Substitutions in a minibinder against a Pseudoxanthomonas monooxygenase

The target was the antibiotic biosynthesis monooxygenase from Pseudoxanthomonas.

Target sequence: MYPDTPPTSVSYRYGLATFIKVQEGARDAFIDVLGEVATVACQTPGCLDYIISLVPGEPHGVFVTEFWRSIDDQRGALHRPEIVALIERCSPLIDRVEQRALEPVA

Starting binder sequence: SAARIQETLANEFTLDDKSGNDALIQLLYNTAIIAGELSPGSSEDEVLQLARDYASEHPALSEKYDEAGLRDAARELLEHVRERAEEIARR

Predicted complex (target, then binder):
Amino acid sequence: MYPDTPPTSVSYRYGLATFIKVQEGARDAFIDVLGEVATVACQTPGCLDYIISLVPGEPHGVFVTEFWRSIDDQRGALHRPEIVALIERCSPLIDRVEQRALEPVA
Amino acid sequence: SAARIQETLANEFTLDDKSGNDALIQLLYNTAIIAGELSPGSSEDEVLQLARDYASEHPALSEKYDEAGLRDAARELLEHVRERAEEIARR
């Protein structure tokens, strides 16, 4: 159910869309580590969704969609030592990253 | 204007190489640039100091980066942000 949206001074949703192209041969290992990120992130206050998807036609592509109660909640997750350590484990498996902030409207 | 550029940086973000997959760069960009604590007008030394602060809070980062590495990361982020800011300003 979509919650009643209060004035912007209380809370609002924040989205983040990330496309990751992995190094050749690295996708299975990357998804394993990213699955741990998703698990830890979803235990973080304010995480509404953290979904890892494959992209049809992109054999080295992984797409992540995140939705948070607020940008501050997402920033809090990035400062968690467990998340930072997991991101560092992902780093050597990644070729490039494209990321865009989203403002959910529905 | 500077406010429009900062807002666009926060909303239209793309890292096209390995620098975007680095946790320190993500902390600097997604927490400092997006929140407006750093900007294209920030000095390399200001970005470096924040990089030092983030690294000191995280064993995984302090083990990975020495001082030169922190400065390289700060310089790389700032260069990328300034290049993006120039592209945005031409619109």

All structures and effects on binding described here were computational predictions, not measurements.

The first mutant carried A23->E + A35->Y + E37->W + Y54->T, and its predicted effect on binding was strongly unfavorable. In the starting binder, A23 lay against target I87 and E88, A35 grazed target R75, E37 formed a salt bridge with that arginine, and Y54 rested on target H79. The mutant could not be placed reliably on the target. Crowding at position 23 or loss of the salt bridge may have contributed, but the effects could not be separated. The starting design remained the incumbent, the best so far.

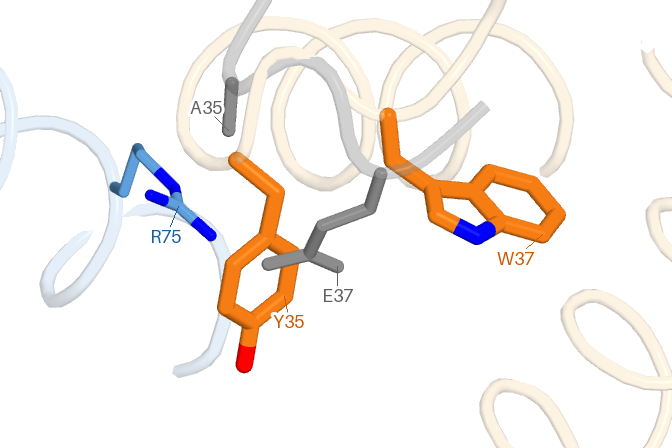
Binder A35->Y and E37->W are overlaid on the earlier pose near target R75, with old side chains gray, new ones orange and target residues blue. Throughout, dashed lines are the polar contacts of just the one model drawn; the text counts only contacts that most of the models share.

With H58->I, the binder was predicted to hold the target far less tightly. Binder H58, in a loop, had packed against target H79 and V84, and no dependable arrangement emerged for the mutant. A branched aliphatic side chain may be a poor substitute for a flat, polar ring here.

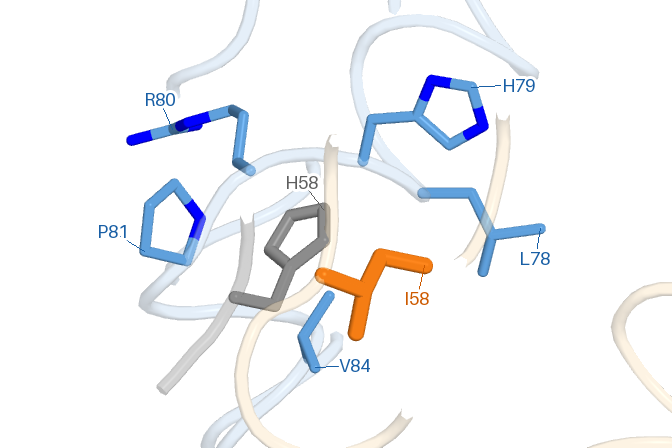
Binder H58->I is shown with target L78, H79, R80, P81 and V84.

The computed call for A35->Y was that binding was essentially flat. Where the binder's loop alanine had only brushed target R75, tyrosine packed against it and formed a hydrogen bond to target D72. Meanwhile, binder T31 lost its contact with target L78. The gain and loss may have offset each other, and the substitution was not kept.

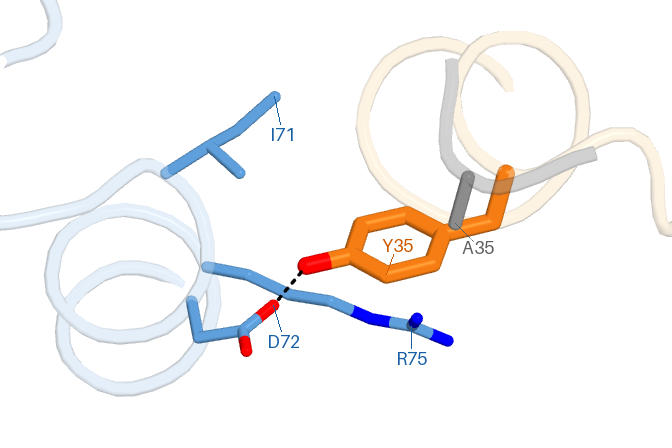
Binder A35->Y is shown with target I71, D72 and R75.

For F13->D + N21->M + I34->Y + H58->D, the modelled effect on binding was very unfavorable. Binder F13 had rested on target Q99, I34 on target I71, and H58 on target H79 and V84, while N21 had hydrogen bonded to target S91 and I94. No convincing complex was obtained. Putting aspartates at packing positions could be costly, because a carboxylate resists losing its surrounding water, but no single substitution could be blamed.

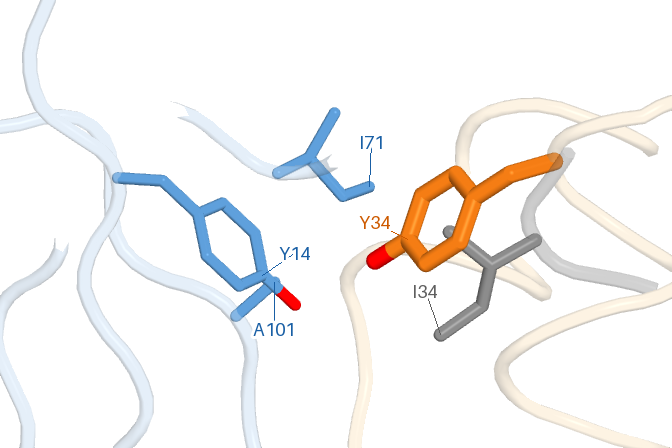
Binder I34->Y is overlaid on the earlier pose near target Y14, I71 and A101.

With T14->N, the binder appeared in the prediction to bind much less tightly. T14 lay in the binder's strand against target E98, and the mutant's placement was uncertain. Threonine, branched at its beta carbon, favors an extended backbone more than asparagine does, so the change may have unsettled the strand next to where it paired with the target.

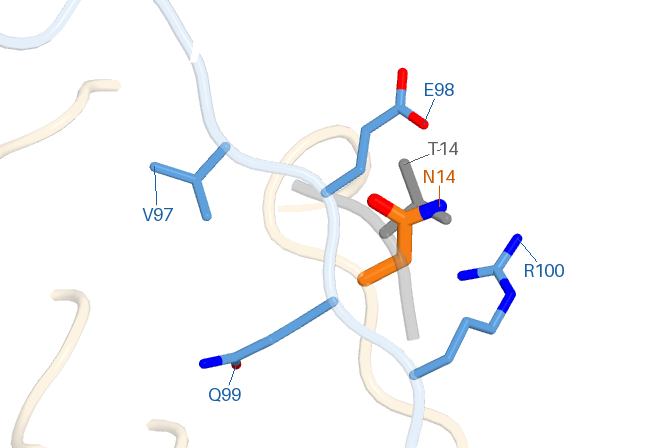
Binder T14->N is shown with target V97, E98, Q99 and R100.

The call for G20->D was that predicted binding was sharply down. Binder G20 had made no persistent contact with the target, and the mutant gave no trustworthy complex, so contacts did not explain the result. Glycine permits backbone angles that other residues find difficult, and this loop may have needed that freedom.

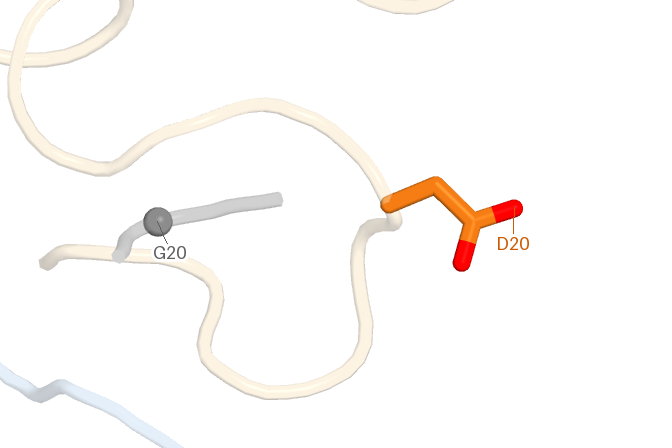
Binder G20->D is overlaid on the earlier pose, with no target residue near enough to draw.

The expected effect of T31->S on binding was unfavorable. From the binder's second helix, T31 had packed against target R75 and L78; with serine, the binding geometry was unresolved. Serine retains the hydroxyl but lacks threonine's methyl group, which suggests that this small nonpolar surface contributed to the fit.

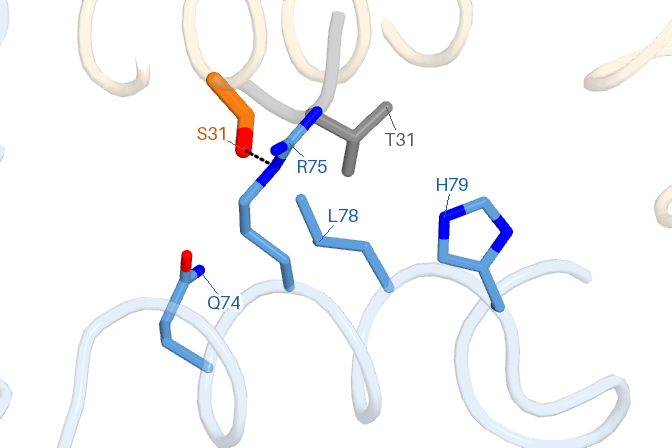
Binder T31->S is shown with target Q74, R75, L78 and H79.

With F13->L + L24->A + A60->G + K64->R, the binder was computed to bind far more weakly. Binder F13 had touched target Q99, A60 had touched target A85, and K64 had formed a salt bridge with target E88, whereas L24 had no lasting target contact. The mutant could not be positioned with confidence. Trimming L24 and placing glycine in a helix might have weakened the binder's own fold, although neither was tested alone.

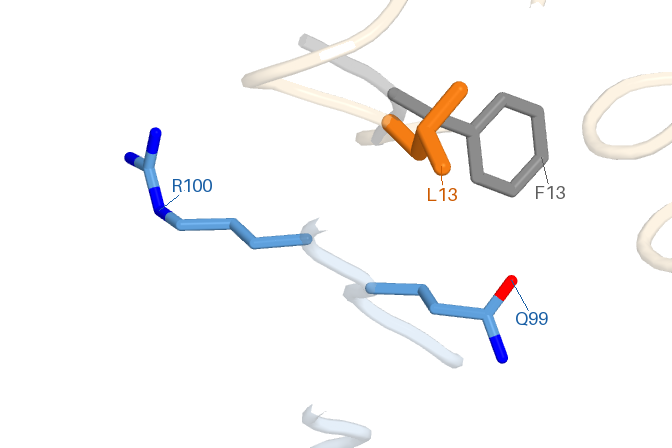
Binder F13->L is shown with target Q99 and R100.

For L15->A + D16->G + D22->E + I34->V, the call was a steep fall in predicted binding. The backbone of binder L15 had hydrogen bonded to that of target V97, and I34 had packed against target I71. Binder D16 and D22 had only skimmed target R96 and S91, respectively. The new contacts could not be established. Alanine and glycine are poor strand formers, so disrupted backbone pairing was one possible cause among several.

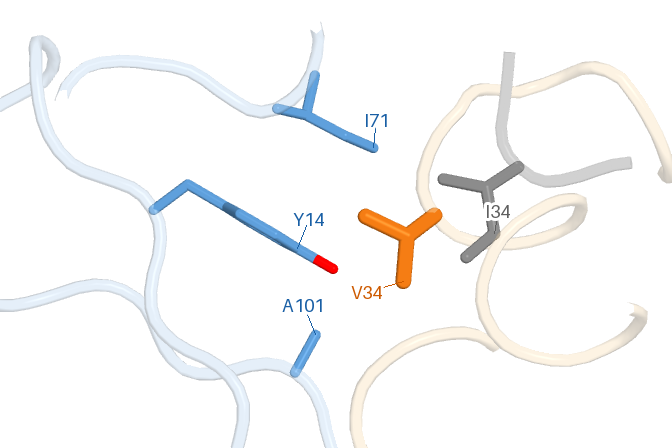
Binder I34->V is shown with target Y14, I71 and A101.

The prediction for H58->W listed its effect on binding as strongly unfavorable. No credible complex showed whether tryptophan could take over the binder histidine's packing against target H79 and V84. Since both isoleucine and a larger aromatic ring fared badly, the site probably depended on histidine's particular size or polarity. The starting design was still the incumbent.

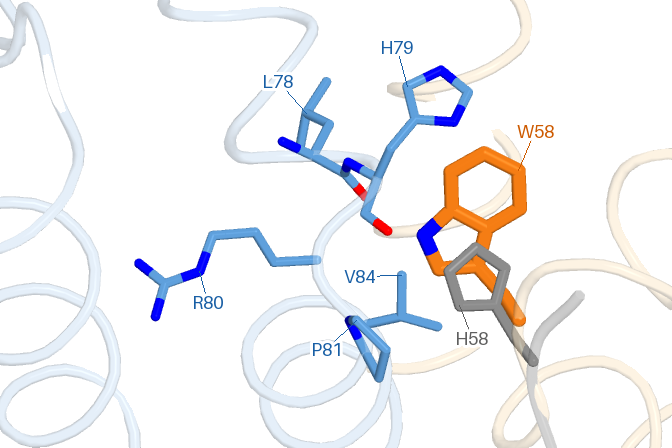
Binder H58->W is overlaid on the earlier pose near target L78, H79, R80, P81 and V84.

With D17->V, the binder was predicted to bind much more tightly. The aspartate, in the loop just beyond the binder's strand, had scarcely reached target D95. Valine packed against target I94 and D95 and made a backbone hydrogen bond with the backbone of D95. Binder F13 also gained contact with target V97, and binder D16 formed a salt bridge with target R96, although binder N21 lost its hydrogen bonds to target S91 and I94. Replacing a negative charge near target D95 with a nonpolar, strand-favoring residue probably allowed the backbone pairing to extend. This mutant became the incumbent.

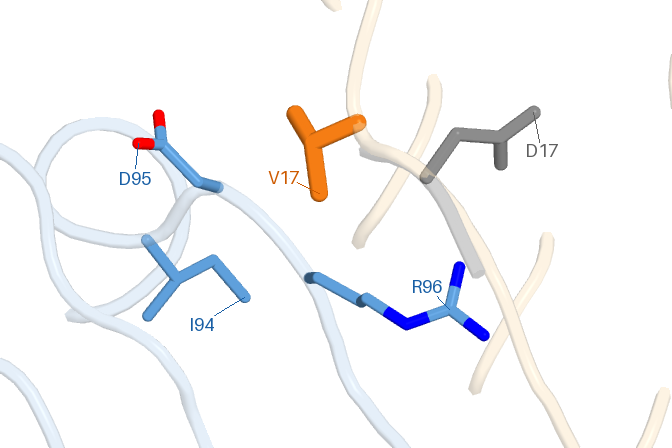
Binder D17->V is shown with target I94, D95 and R96.

The call for T14->V + A23->G + E57->F + L61->S put computed binding far below that of the new incumbent. Binder T14 had contacted target E98, A23 target I87 and E88, and L61 target V84 and E88, while E57 had just grazed target H79. The mutant had no well-defined placement. Glycine and serine would remove nonpolar surface and could loosen their helices, but their share of the loss was unknown.

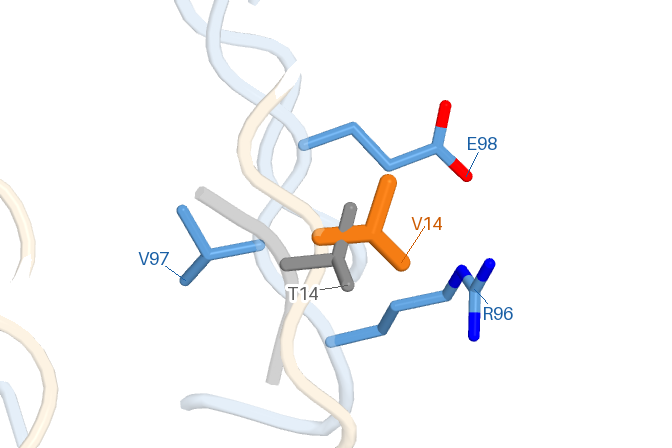
Binder T14->V is shown with target R96, V97 and E98.

The modelled effect of T14->Y + V17->H + I34->Q + H58->F on binding was highly unfavorable. This set replaced the binder valine lying against target I94 and D95, along with residues touching target E98 (T14), I71 and R75 (I34), and H79 and V84 (H58). No reliable structure of the complex resulted. Earlier single substitutions made positions 17 and 58 plausible suspects, without proving either responsible.

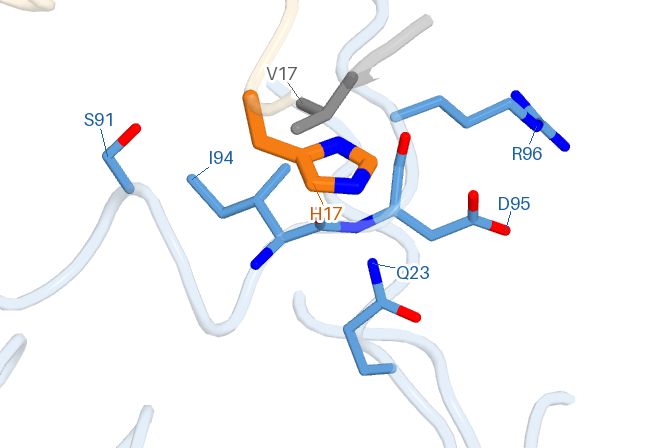
Binder V17->H is shown with target Q23, S91, I94, D95 and R96.

With E12->D, the binder was expected to bind far less tightly. In the binder's strand, E12 had both packed against target R100 and formed a salt bridge with it. Aspartate, shorter by a methylene group, kept the salt bridge but lost the packing. Elsewhere, binder E57 gained a hydrogen bond to target H79, and packing against target E88 passed from binder L61 to K64. Glutamate's reach apparently mattered in addition to its charge, though these modest shifts did not fully explain so large a loss.

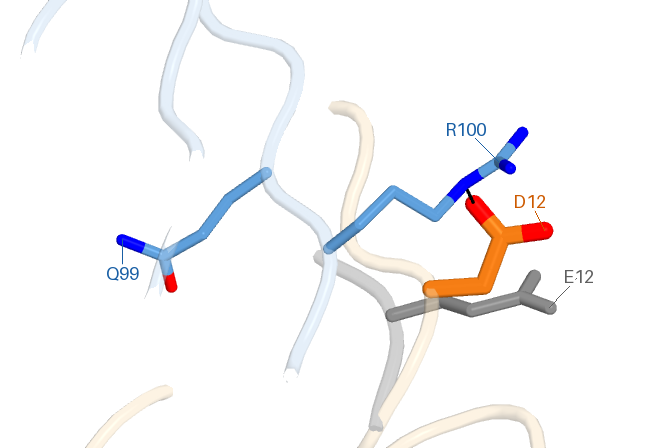
Binder E12->D is shown with target Q99 and R100.

The call for A23->S was that predicted binding stayed about level. In the binder's second helix, serine preserved alanine's packing against target I87 and E88 and added a hydrogen bond to E88. That bond may only have repaid the cost of taking polar groups out of water. The incumbent kept its alanine.

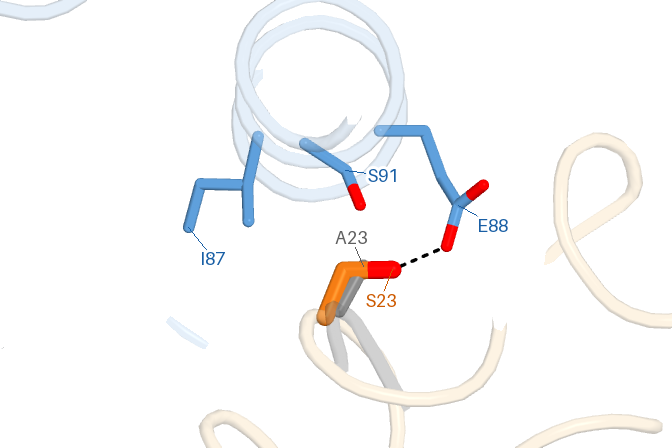
Binder A23->S is shown with target I87, E88 and S91.

For I34->P, the computed effect on binding was favorable. Isoleucine and proline both packed against target I71 and R75, so the contacts offered no explanation. Proline restricts its own backbone and may have held this binder loop in a shape suited to the target. The mutant became the incumbent, now carrying V17 and P34.

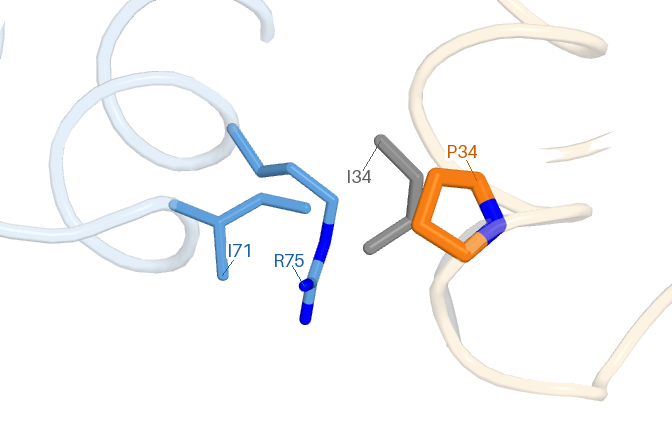
Binder I34->P is shown with target I71 and R75.

With L15->Y + D16->E + D22->F + Y54->F, the binder was predicted to bind more tightly. Binder Y15 preserved the backbone hydrogen bond to target V97, and E16 packed against target R96 where aspartate had made a salt bridge. Binder D22 had touched and hydrogen bonded to target S91, whereas F22 spread across target S91, I94 and V97. Binder F54 gave up tyrosine's hydrogen bond to the backbone of target L78, stayed against H79 and reached V84.

Elsewhere, binder N30 gained a hydrogen bond to target Q99, while binder F13 and T14 lost their packing against target Q99 and E98. The broad exchange of polar interactions for nonpolar contact may have suited these hydrophobic patches, but no substitution could be credited individually. All four were carried forward.

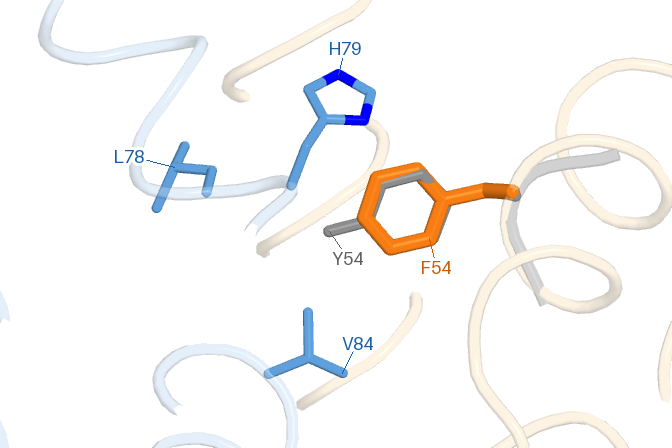
Binder Y54->F is shown with target L78, H79 and V84.

The best design overall therefore carried L15->Y + D16->E + D17->V + D22->F + I34->P + Y54->F. It ranked far above the start in predicted binding, and its interface was modelled with confidence.

Final binder sequence: SAARIQETLANEFTYEVKSGNFALIQLLYNTAIPAGELSPGSSEDEVLQLARDFASEHPALSEKYDEAGLRDAARELLEHVRERAEEIARR

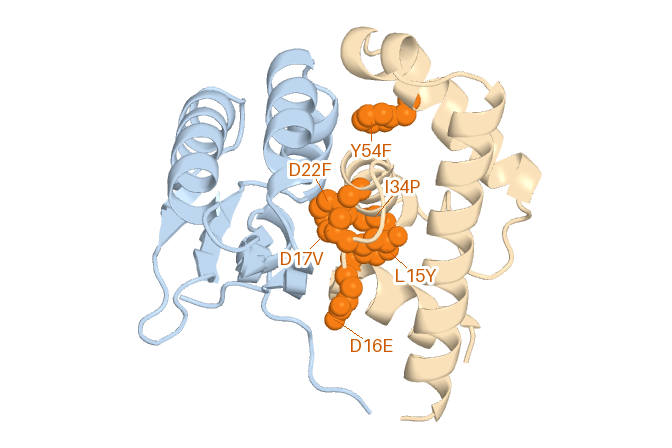
The whole final complex is shown with the target pale blue, the binder pale orange and side chains that differ from the start as orange spheres.

Taken together, the predictions favored a binder that paired its backbone with the target strand running from D95 to A101. Binder N11, F13, Y15 and V17 made those hydrogen bonds, to target A101, Q99, V97 and D95, respectively. Along this stretch, position 17 did much better with nonpolar valine than with aspartate, position 14 with threonine than with asparagine, and position 12 with a glutamate long enough to lie against target R100.

Against the target's helices, the favored design placed a small residue at binder position 23, leucines at 27 and 61, threonine at 31, proline at 34 and histidine at 58, with K64 forming a salt bridge to target E88. Phenylalanines at binder positions 22 and 54 covered nonpolar surface around target I94, V97 and V84, although they were supported only as part of a group.

The predictions argued against replacing binder H58 with isoleucine or tryptophan, shortening E12 or T31, or putting aspartate in place of the loop residue G20. Extra hydrogen bonds from positions 23 and 35 brought no clear benefit. What they favored was extended backbone pairing, flanked by closely fitted and largely nonpolar packing.